Client: My target is a GNAT family N-acetyltransferase from Pseudoalteromonas. Its sequence is: MLSTPRTKIRKAQIGDVDFIFKLLNEEGFLQFIGDRGIKQKEDAEKYIESAFFNSYATHGLCSPFIVSDIEGRAVGIAGFYHRPSMQCPDLGFAFLKEIEGQGYAFEACQEILSFAAESLKLKTVAGILMPSNQRSKSLLKRLGFKELGNIVINPNLEKVLLMHIDLSK

My starting design is a 74-residue minibinder: MPVSDEIVAELREAEDEAEAKLKAQGSSPETINTQMADFLFLLLQALEANPGDDSADGFRFLREKIAYYRKKLQ

Computed backbone of the complex, before any changes:
């Protein structure tokens, strides 16, 4: 679907089940994004259907994708998510721990944002993350996102930081 | 006795600060209205998740402001 010098960006397929099972159980995913209850391969298949296939059916290419290296090995997920009652999509991403720090996420997300502005005609996109997630916050800032504000959901839980980017400029 | 005007004053300050940030960043009207609606909606969800006795005025304020920004997107 999309290509960069080191990545391919494509729709998820059922064949991605082992990759999704691995990624969604990494400590970083559990800590910063959350436990999606992926205990068995069948859970990962259902996740591919609910988070990816249903999004393609409902939102087309304004959706999450598999990011692979040039050899076709899946290394992350990146794309757009739609929270109920929100006006714009949010950019989400997660990459295997061994891939982090090598520029793959920035390269893939930069291409995805260009595609959103040019092909999807999106005017603005949100970034929603835990403030303690410094790696993701730094990446969003490099991509051009600006901080808007922190949301206190529960004093016993970590705040949510809302960031945004204006693609219409 | 709780003072409900304090929660509305805090929410109004949060609204004003967020809008001022968006304007200072040179955001388009569509980005301002979109991001303000979503920012206020996230605040509403947070208040609903942790309500207090004086939250009713906060709910009303947020719902009215969310509707204001959403109407500008139509």
């Amino acid at each position: 679907m999309l290509s960069t010098p080191r990545t391919k960006i494509r729709k998820a397929q059922i064949g991605d089940v082992d990759f999704i099972f691995k990624l969604l159980n990494e400590e970083g995913f559990l800590q910063f994004i959350g436990d999606r209850g992926i205990k068995q391969k069948e859970d990962a298949e259902k996740y591919i259907e609910s988070a990816f296939f249903n999004s393609y059916a409902t939102h087309g290419l304004c959706s999450p994708f598999i990011v692979s290296d040039i050899e076709g090995r899946a290394v992350g997920i990146a794309g757009f998510y739609h929270r109920p009652s929100m006006q714009c999509p949010d950019l989400g991403f997660a990459f295997l721990k061994e891939i982090e720090g090598q520029g793959y996420a920035f390269e893939a997300c930069q291409e995805i944002l260009s595609f959103a502005a040019e092909s999807l005609k999106l005017k603005t996109v949100a970034g929603i993350l835990m403030p303690s997630n410094q790696r993701s916050k730094s990446l969003l800032k490099r991509l051009g996102f600006k901080e808007l504000g922190n949301i206190v959901i529960n004093p016993n839980l970590e705040k949510v930081l809302l960031m945004h980017i204006d693609l219409s400029k | 006795m709780p003072v409900s005007d304090e929660i509305v004053a805090e929410l109004r300050e949060a609204e004003d600060e967020a809008e001022a940030k968006l304007k200072a960043q040179g955001s388009s009207p569509e980005t301002i209205n979109t991001q303000m609606a979503d920012f206020l909606f996230l605040l509403l969800q947070a208040l609903e998740a942790n309500p207090g006795d004086d939250s009713a005025d906060g709910f009303r304020f947020l719902r009215e402001k969310i509707a204001y920004y959403r109407k500008k997107l139509q």

Where does it sit?

Consultant: Against strands carrying target T124, L148, I151, L162, H164 and D166, and a loop running from target S85 to C88. The binder's second helix supplies most of the contact. Every structure and outcome here is a prediction, with no measurement behind it. Each step makes one or more swaps in the best design so far, the parent.

Client: Do Q to R at position 25, Q to G at position 35 and D to E at position 38 leave binding unchanged?

Consultant: No, predicted binding drops sharply. In the parent, binder Q25 in helix 1 hydrogen-bonds to target H164, while Q35 and D38 in helix 2 bond to target T124 and the backbone of Q87 and C88, respectively. The variant cannot be placed reliably, so no single swap can be blamed. The parent stays.

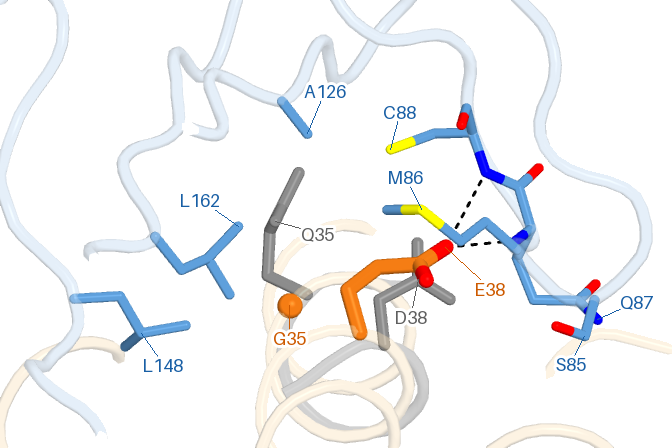
D to E at position 38 and Q to G at position 35 near target Q87, C88 and A126, with old side chains gray, new ones orange and target residues blue. These views use one predicted model apiece and draw its polar contacts as dashes; the text counts only contacts that most of the models share.

Client: What would you expect from E to Q at position 30, F to H at position 39 and L to T at position 42?

Consultant: Expect much weaker binding. On helix 2, binder E30 rests against target K123, while F39 and L42 cover a hydrophobic patch around target I151 and L162. Polar replacements plausibly suit that patch poorly, but there is no trustworthy bound structure to confirm it. None is kept.

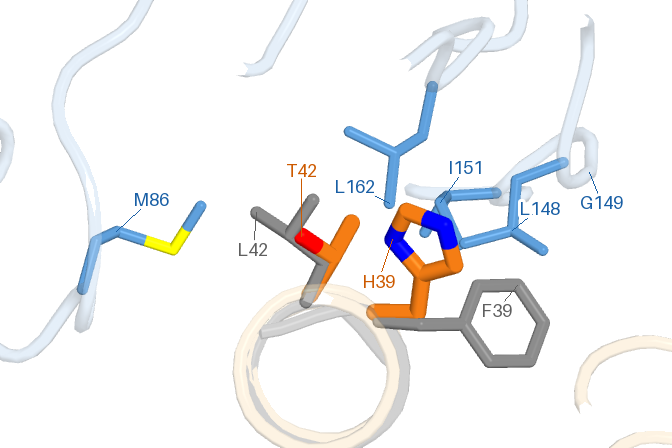
F to H at position 39 and L to T at position 42, laid onto the parent's pose beside target M86, L148, I151 and L162.

Client: Are T to S at position 34, Q to F at position 35 and F to L at position 41 likely to be harmful?

Consultant: Yes, they are predicted to be very harmful, and are dropped. Binder T34 and F41 lie along the target's S85 to C88 loop, and both shrink. Phenylalanine also cannot make the hydrogen bond from binder Q35 to target T124. The variant's placement is too uncertain to separate these effects.

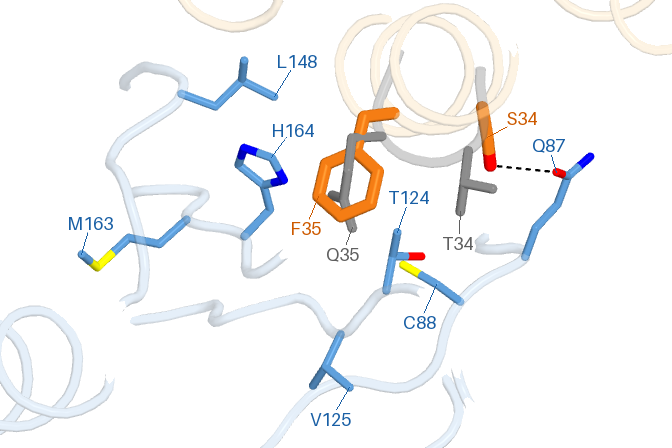
Q to F at position 35 and T to S at position 34 near target Q87, C88, T124 and H164.

Client: Is K to L at position 21 an upgrade or a downgrade?

Consultant: A predicted downgrade, so lysine stays. Binder K21, in helix 1, both leans on target L148 and hydrogen-bonds to its backbone. Leucine keeps the packing but has no side-chain donor, which probably explains the cost. Binder S28 also loses its bond to target S168.

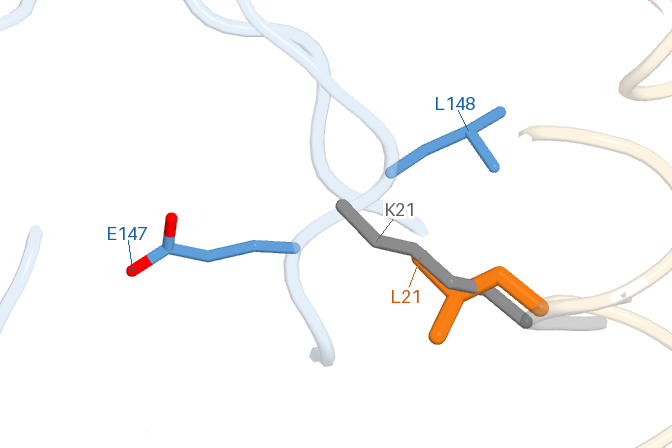
K to L at position 21 beside target E147 and L148.

Client: Claim: S to L at position 27 makes a better binder than the parent. Agree or disagree?

Consultant: Disagree; it is computed to bind far worse. Binder S27, in the loop before helix 2, only grazes target H164 and D166. Leucine settles against D166, and neighboring binder S28 loses its hydrogen bonds to target D166 and S168, including the one from its own backbone. The bulk seems to dislodge a polar anchor, so the parent stands.

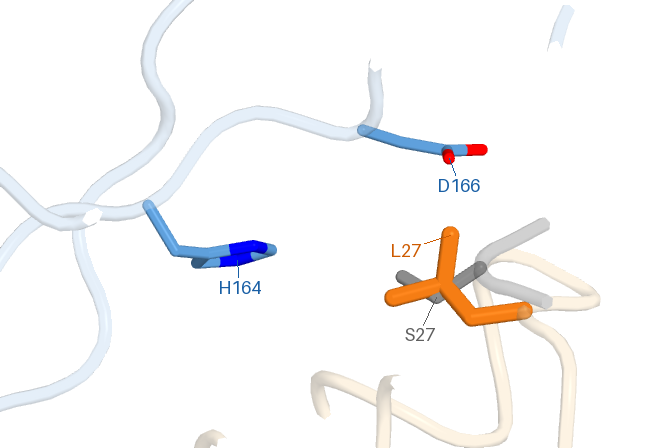
S to L at position 27 beside target H164 and D166.

Client: Tell me whether E to D at position 30, T to I at position 34 and F to V at position 39 affect binding.

Consultant: They seem to: modelled binding weakens, and they are discarded. Binder D30 gains a salt bridge with target K123, and I34 exchanges target Q87 for K123. Binder V39, however, scarcely reaches target L148, I151 and L162, which phenylalanine covers. That loss may outweigh the new charge pair, though it is not isolated.

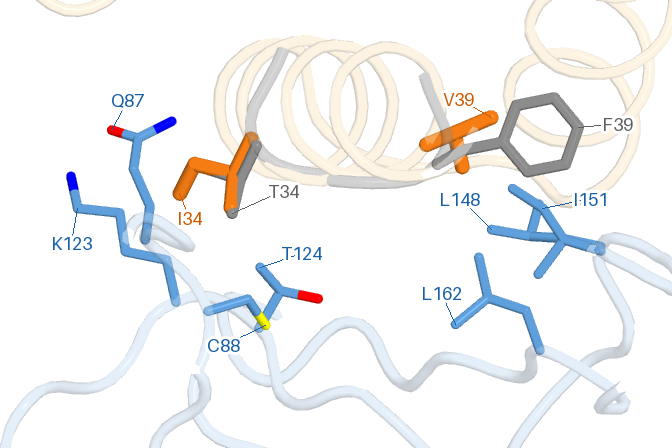
T to I at position 34 and F to V at position 39 near target C88, K123, T124, L148, I151 and L162.

Client: Does D to E at position 38, on its own, leave binding unchanged?

Consultant: No, predicted binding falls steeply. Binder D38 hydrogen-bonds to the backbone of target Q87 and C88. Glutamate keeps only the Q87 bond, and binder T34 and L73 lose their packing against that residue. With the charge unchanged, extra length is the likely problem. The parent stays.

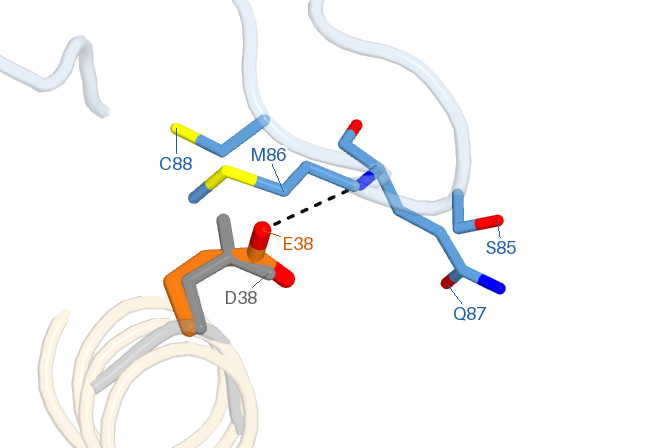
D to E at position 38 beside target S85, M86, Q87 and C88.

Client: What would you expect from K to D at position 21, S to K at position 28 and Q to F at position 35?

Consultant: Expect far weaker binding, so none carries forward. Binder F35 spreads across target C88, T124, V125, A126 and H164, but the hydrogen bond to T124 goes. Binder D21 loses the bond to target L148, and K28 those to target D166 and S168. Broader packing apparently cannot repay these combined losses.

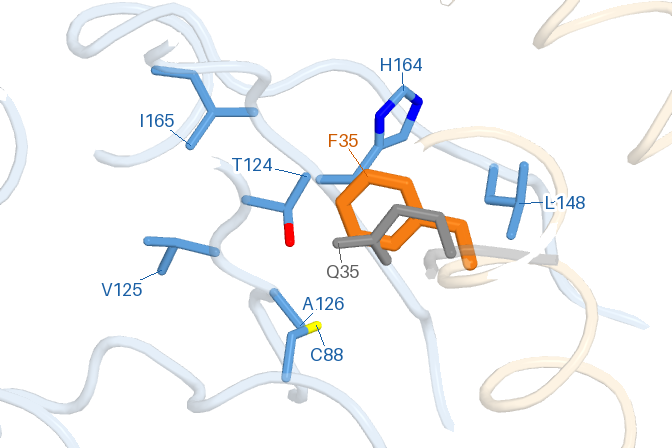
Q to F at position 35 among target C88, T124, V125, A126 and H164.

Client: Is A to G at position 46 likely to be harmful?

Consultant: No, it is predicted to be beneficial, and this becomes the parent. Binder A46, in helix 2, touches target I153. Glycine makes no lasting contact, and binder L11 meets I153 instead. Binder S28 loses its side-chain hydrogen bonds but keeps its backbone bond to target D166. These contacts don't clearly explain the gain.

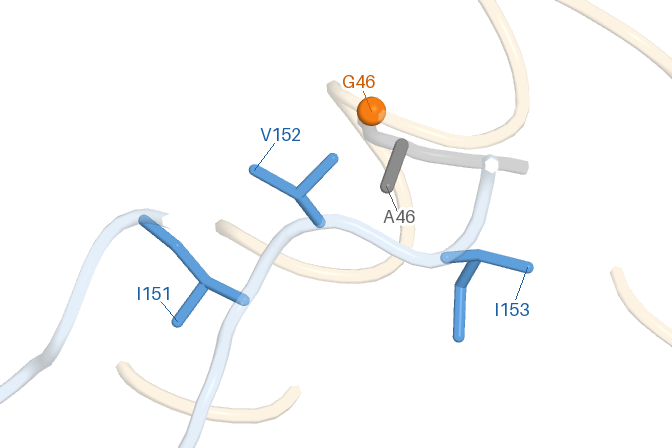
A to G at position 46 near target I151, V152 and I153.

Client: Together, are S to A at position 27, E to V at position 30 and D to N at position 38 an upgrade or a downgrade?

Consultant: A computed upgrade, so all three join G46 in the parent. Binder A27 stays at the fringe, V30 still meets target K123, and N38 keeps the bond to target Q87's backbone while losing that to C88. Binder S28 regains its side-chain bonds, and Q25 gains one to target E147's backbone. No swap earns sole credit. Since asparagine and glutamate both lose the C88 bond, length may matter more at position 38 than that bond does.

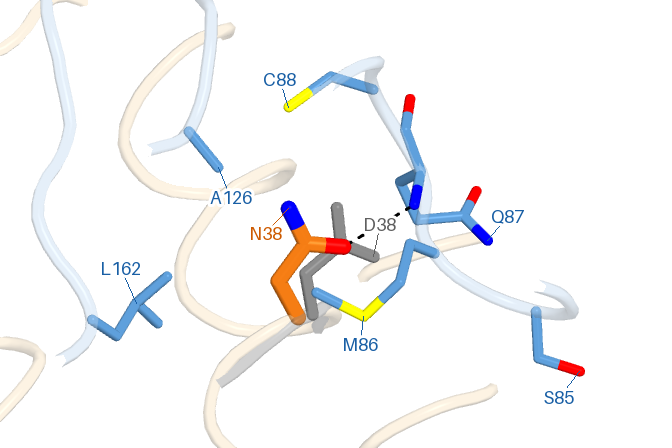
D to N at position 38 near target M86, Q87 and C88.

Client: Claim: Q to M at position 35 improves on this parent. Agree or disagree?

Consultant: Disagree; predicted binding is about equal, so glutamine stays. Methionine gives up the hydrogen bond to target T124 but reaches nonpolar target A126, L148 and L162, while binder T31 picks up a bond to T124. It looks like an even trade.

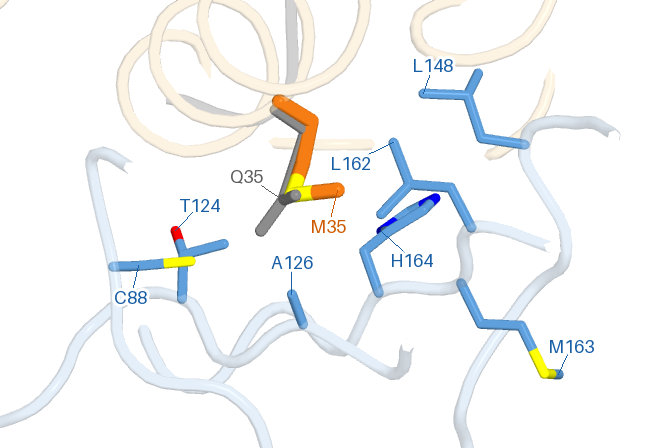
Q to M at position 35 among target T124, A126, L148, L162 and H164.

Client: Tell me whether Q to M at position 35 affects binding when joined by G to T at position 52 and R to K at position 70.

Consultant: It doesn't appear to in the predictions, and the parent stands. Binder M35 packs as before, and loop position 52 has no stable target contact either way. In helix 3, binder K70 still touches target Q87 but lacks arginine's bond to the backbone of target S85, suggesting that bond is dispensable.

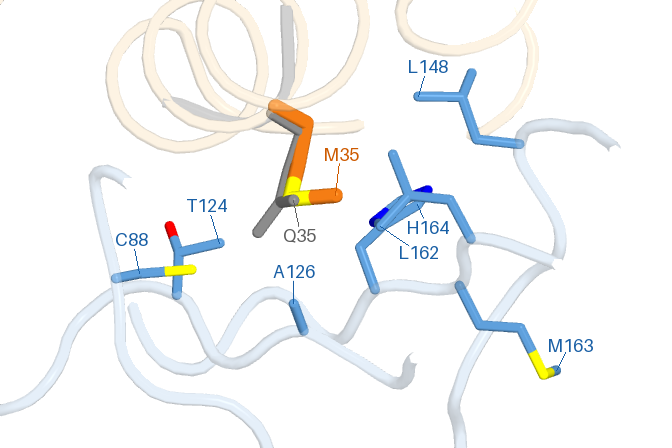
Q to M at position 35 in the combined variant, near target T124, A126, L162 and H164.

Client: Does A to L at position 18 leave binding unchanged?

Consultant: No, modelled binding goes down a long way. Binder A18, in helix 1, only brushes target L148 in the parent. With leucine, the binder shifts on the target and this position holds no steady contact. Perhaps the larger side chain disturbs how the helices sit, but the contacts don't settle it. Alanine stays.

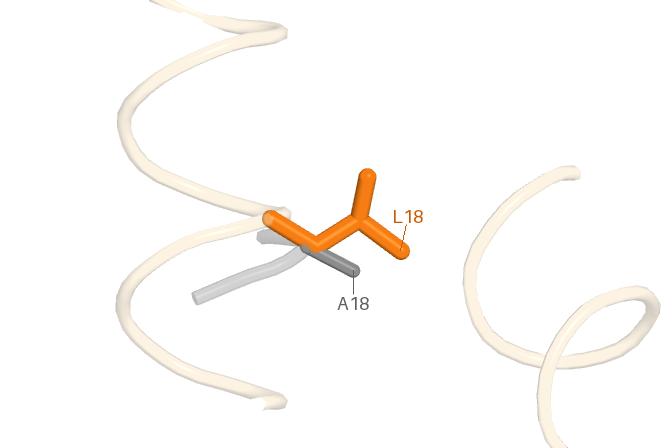
A to L at position 18, with the parent laid onto the variant's pose and no target residue near enough to draw.

Client: What would you expect from F to A at position 41?

Consultant: Expect roughly unchanged binding, so the parent is retained. Binder F41 lies against target S85, which alanine hardly reaches, while binder Q45 gains contact with target I153. The ring seems to contribute little beside that small polar residue.

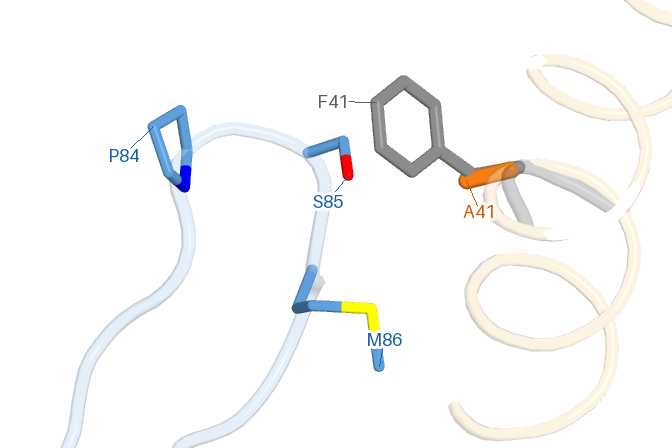
F to A at position 41 beside target P84, S85 and M86.

Client: Is T to Q at position 31 likely to be harmful?

Consultant: Yes, the predicted harm is large, and the swap is dropped. Binder T31, early in helix 2, sits against target T124 and D166 and hydrogen-bonds to D166. The longer glutamine bonds to target H164 instead, and binder S28 loses all its bonds to target D166 and S168. As with leucine at position 27, disruption of that anchor is the likely cause.

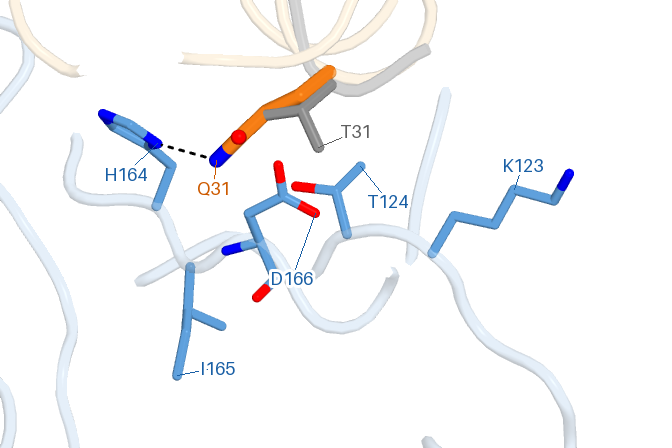
T to Q at position 31 near target T124, H164 and D166.

Client: Which design comes out best?

Consultant: The one carrying A27, V30, N38 and G46, which is predicted to bind better than the start: MPVSDEIVAELREAEDEAEAKLKAQGASPVTINTQMANFLFLLLQGLEANPGDDSADGFRFLREKIAYYRKKLQ

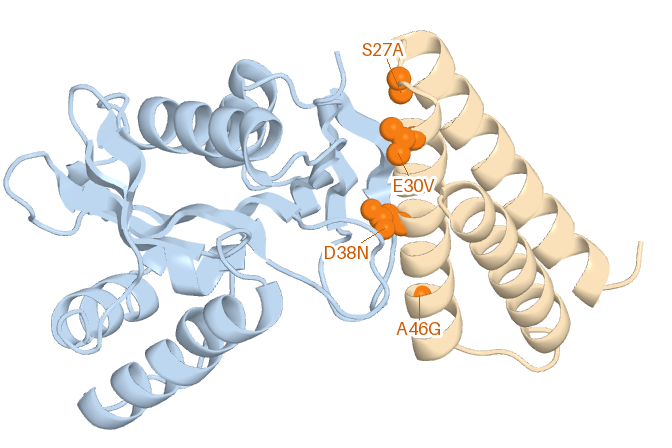
The whole final complex, with the target pale blue, the binder pale orange and side chains that differ from the start as orange spheres.

Client: What does this target want from a binder?

Consultant: The predictions favor small hydroxyl side chains at binder positions 28 and 31, facing target D166, and lysine at 21 to reach the backbone of target L148. At binder 38, they favor a short polar residue against the backbone of target Q87. Large hydrophobic residues at binder 39 and 42 appear to suit target I151 and L162, though that evidence comes from combined swaps.

Binder position 35 accepts glutamine or methionine, 41 tolerates alanine, and 46 does better with glycine than alanine. The predictions argue against added bulk at binder 18 and 27, longer side chains at 31 and 38, and swaps that break the bond from binder S28's backbone to target D166.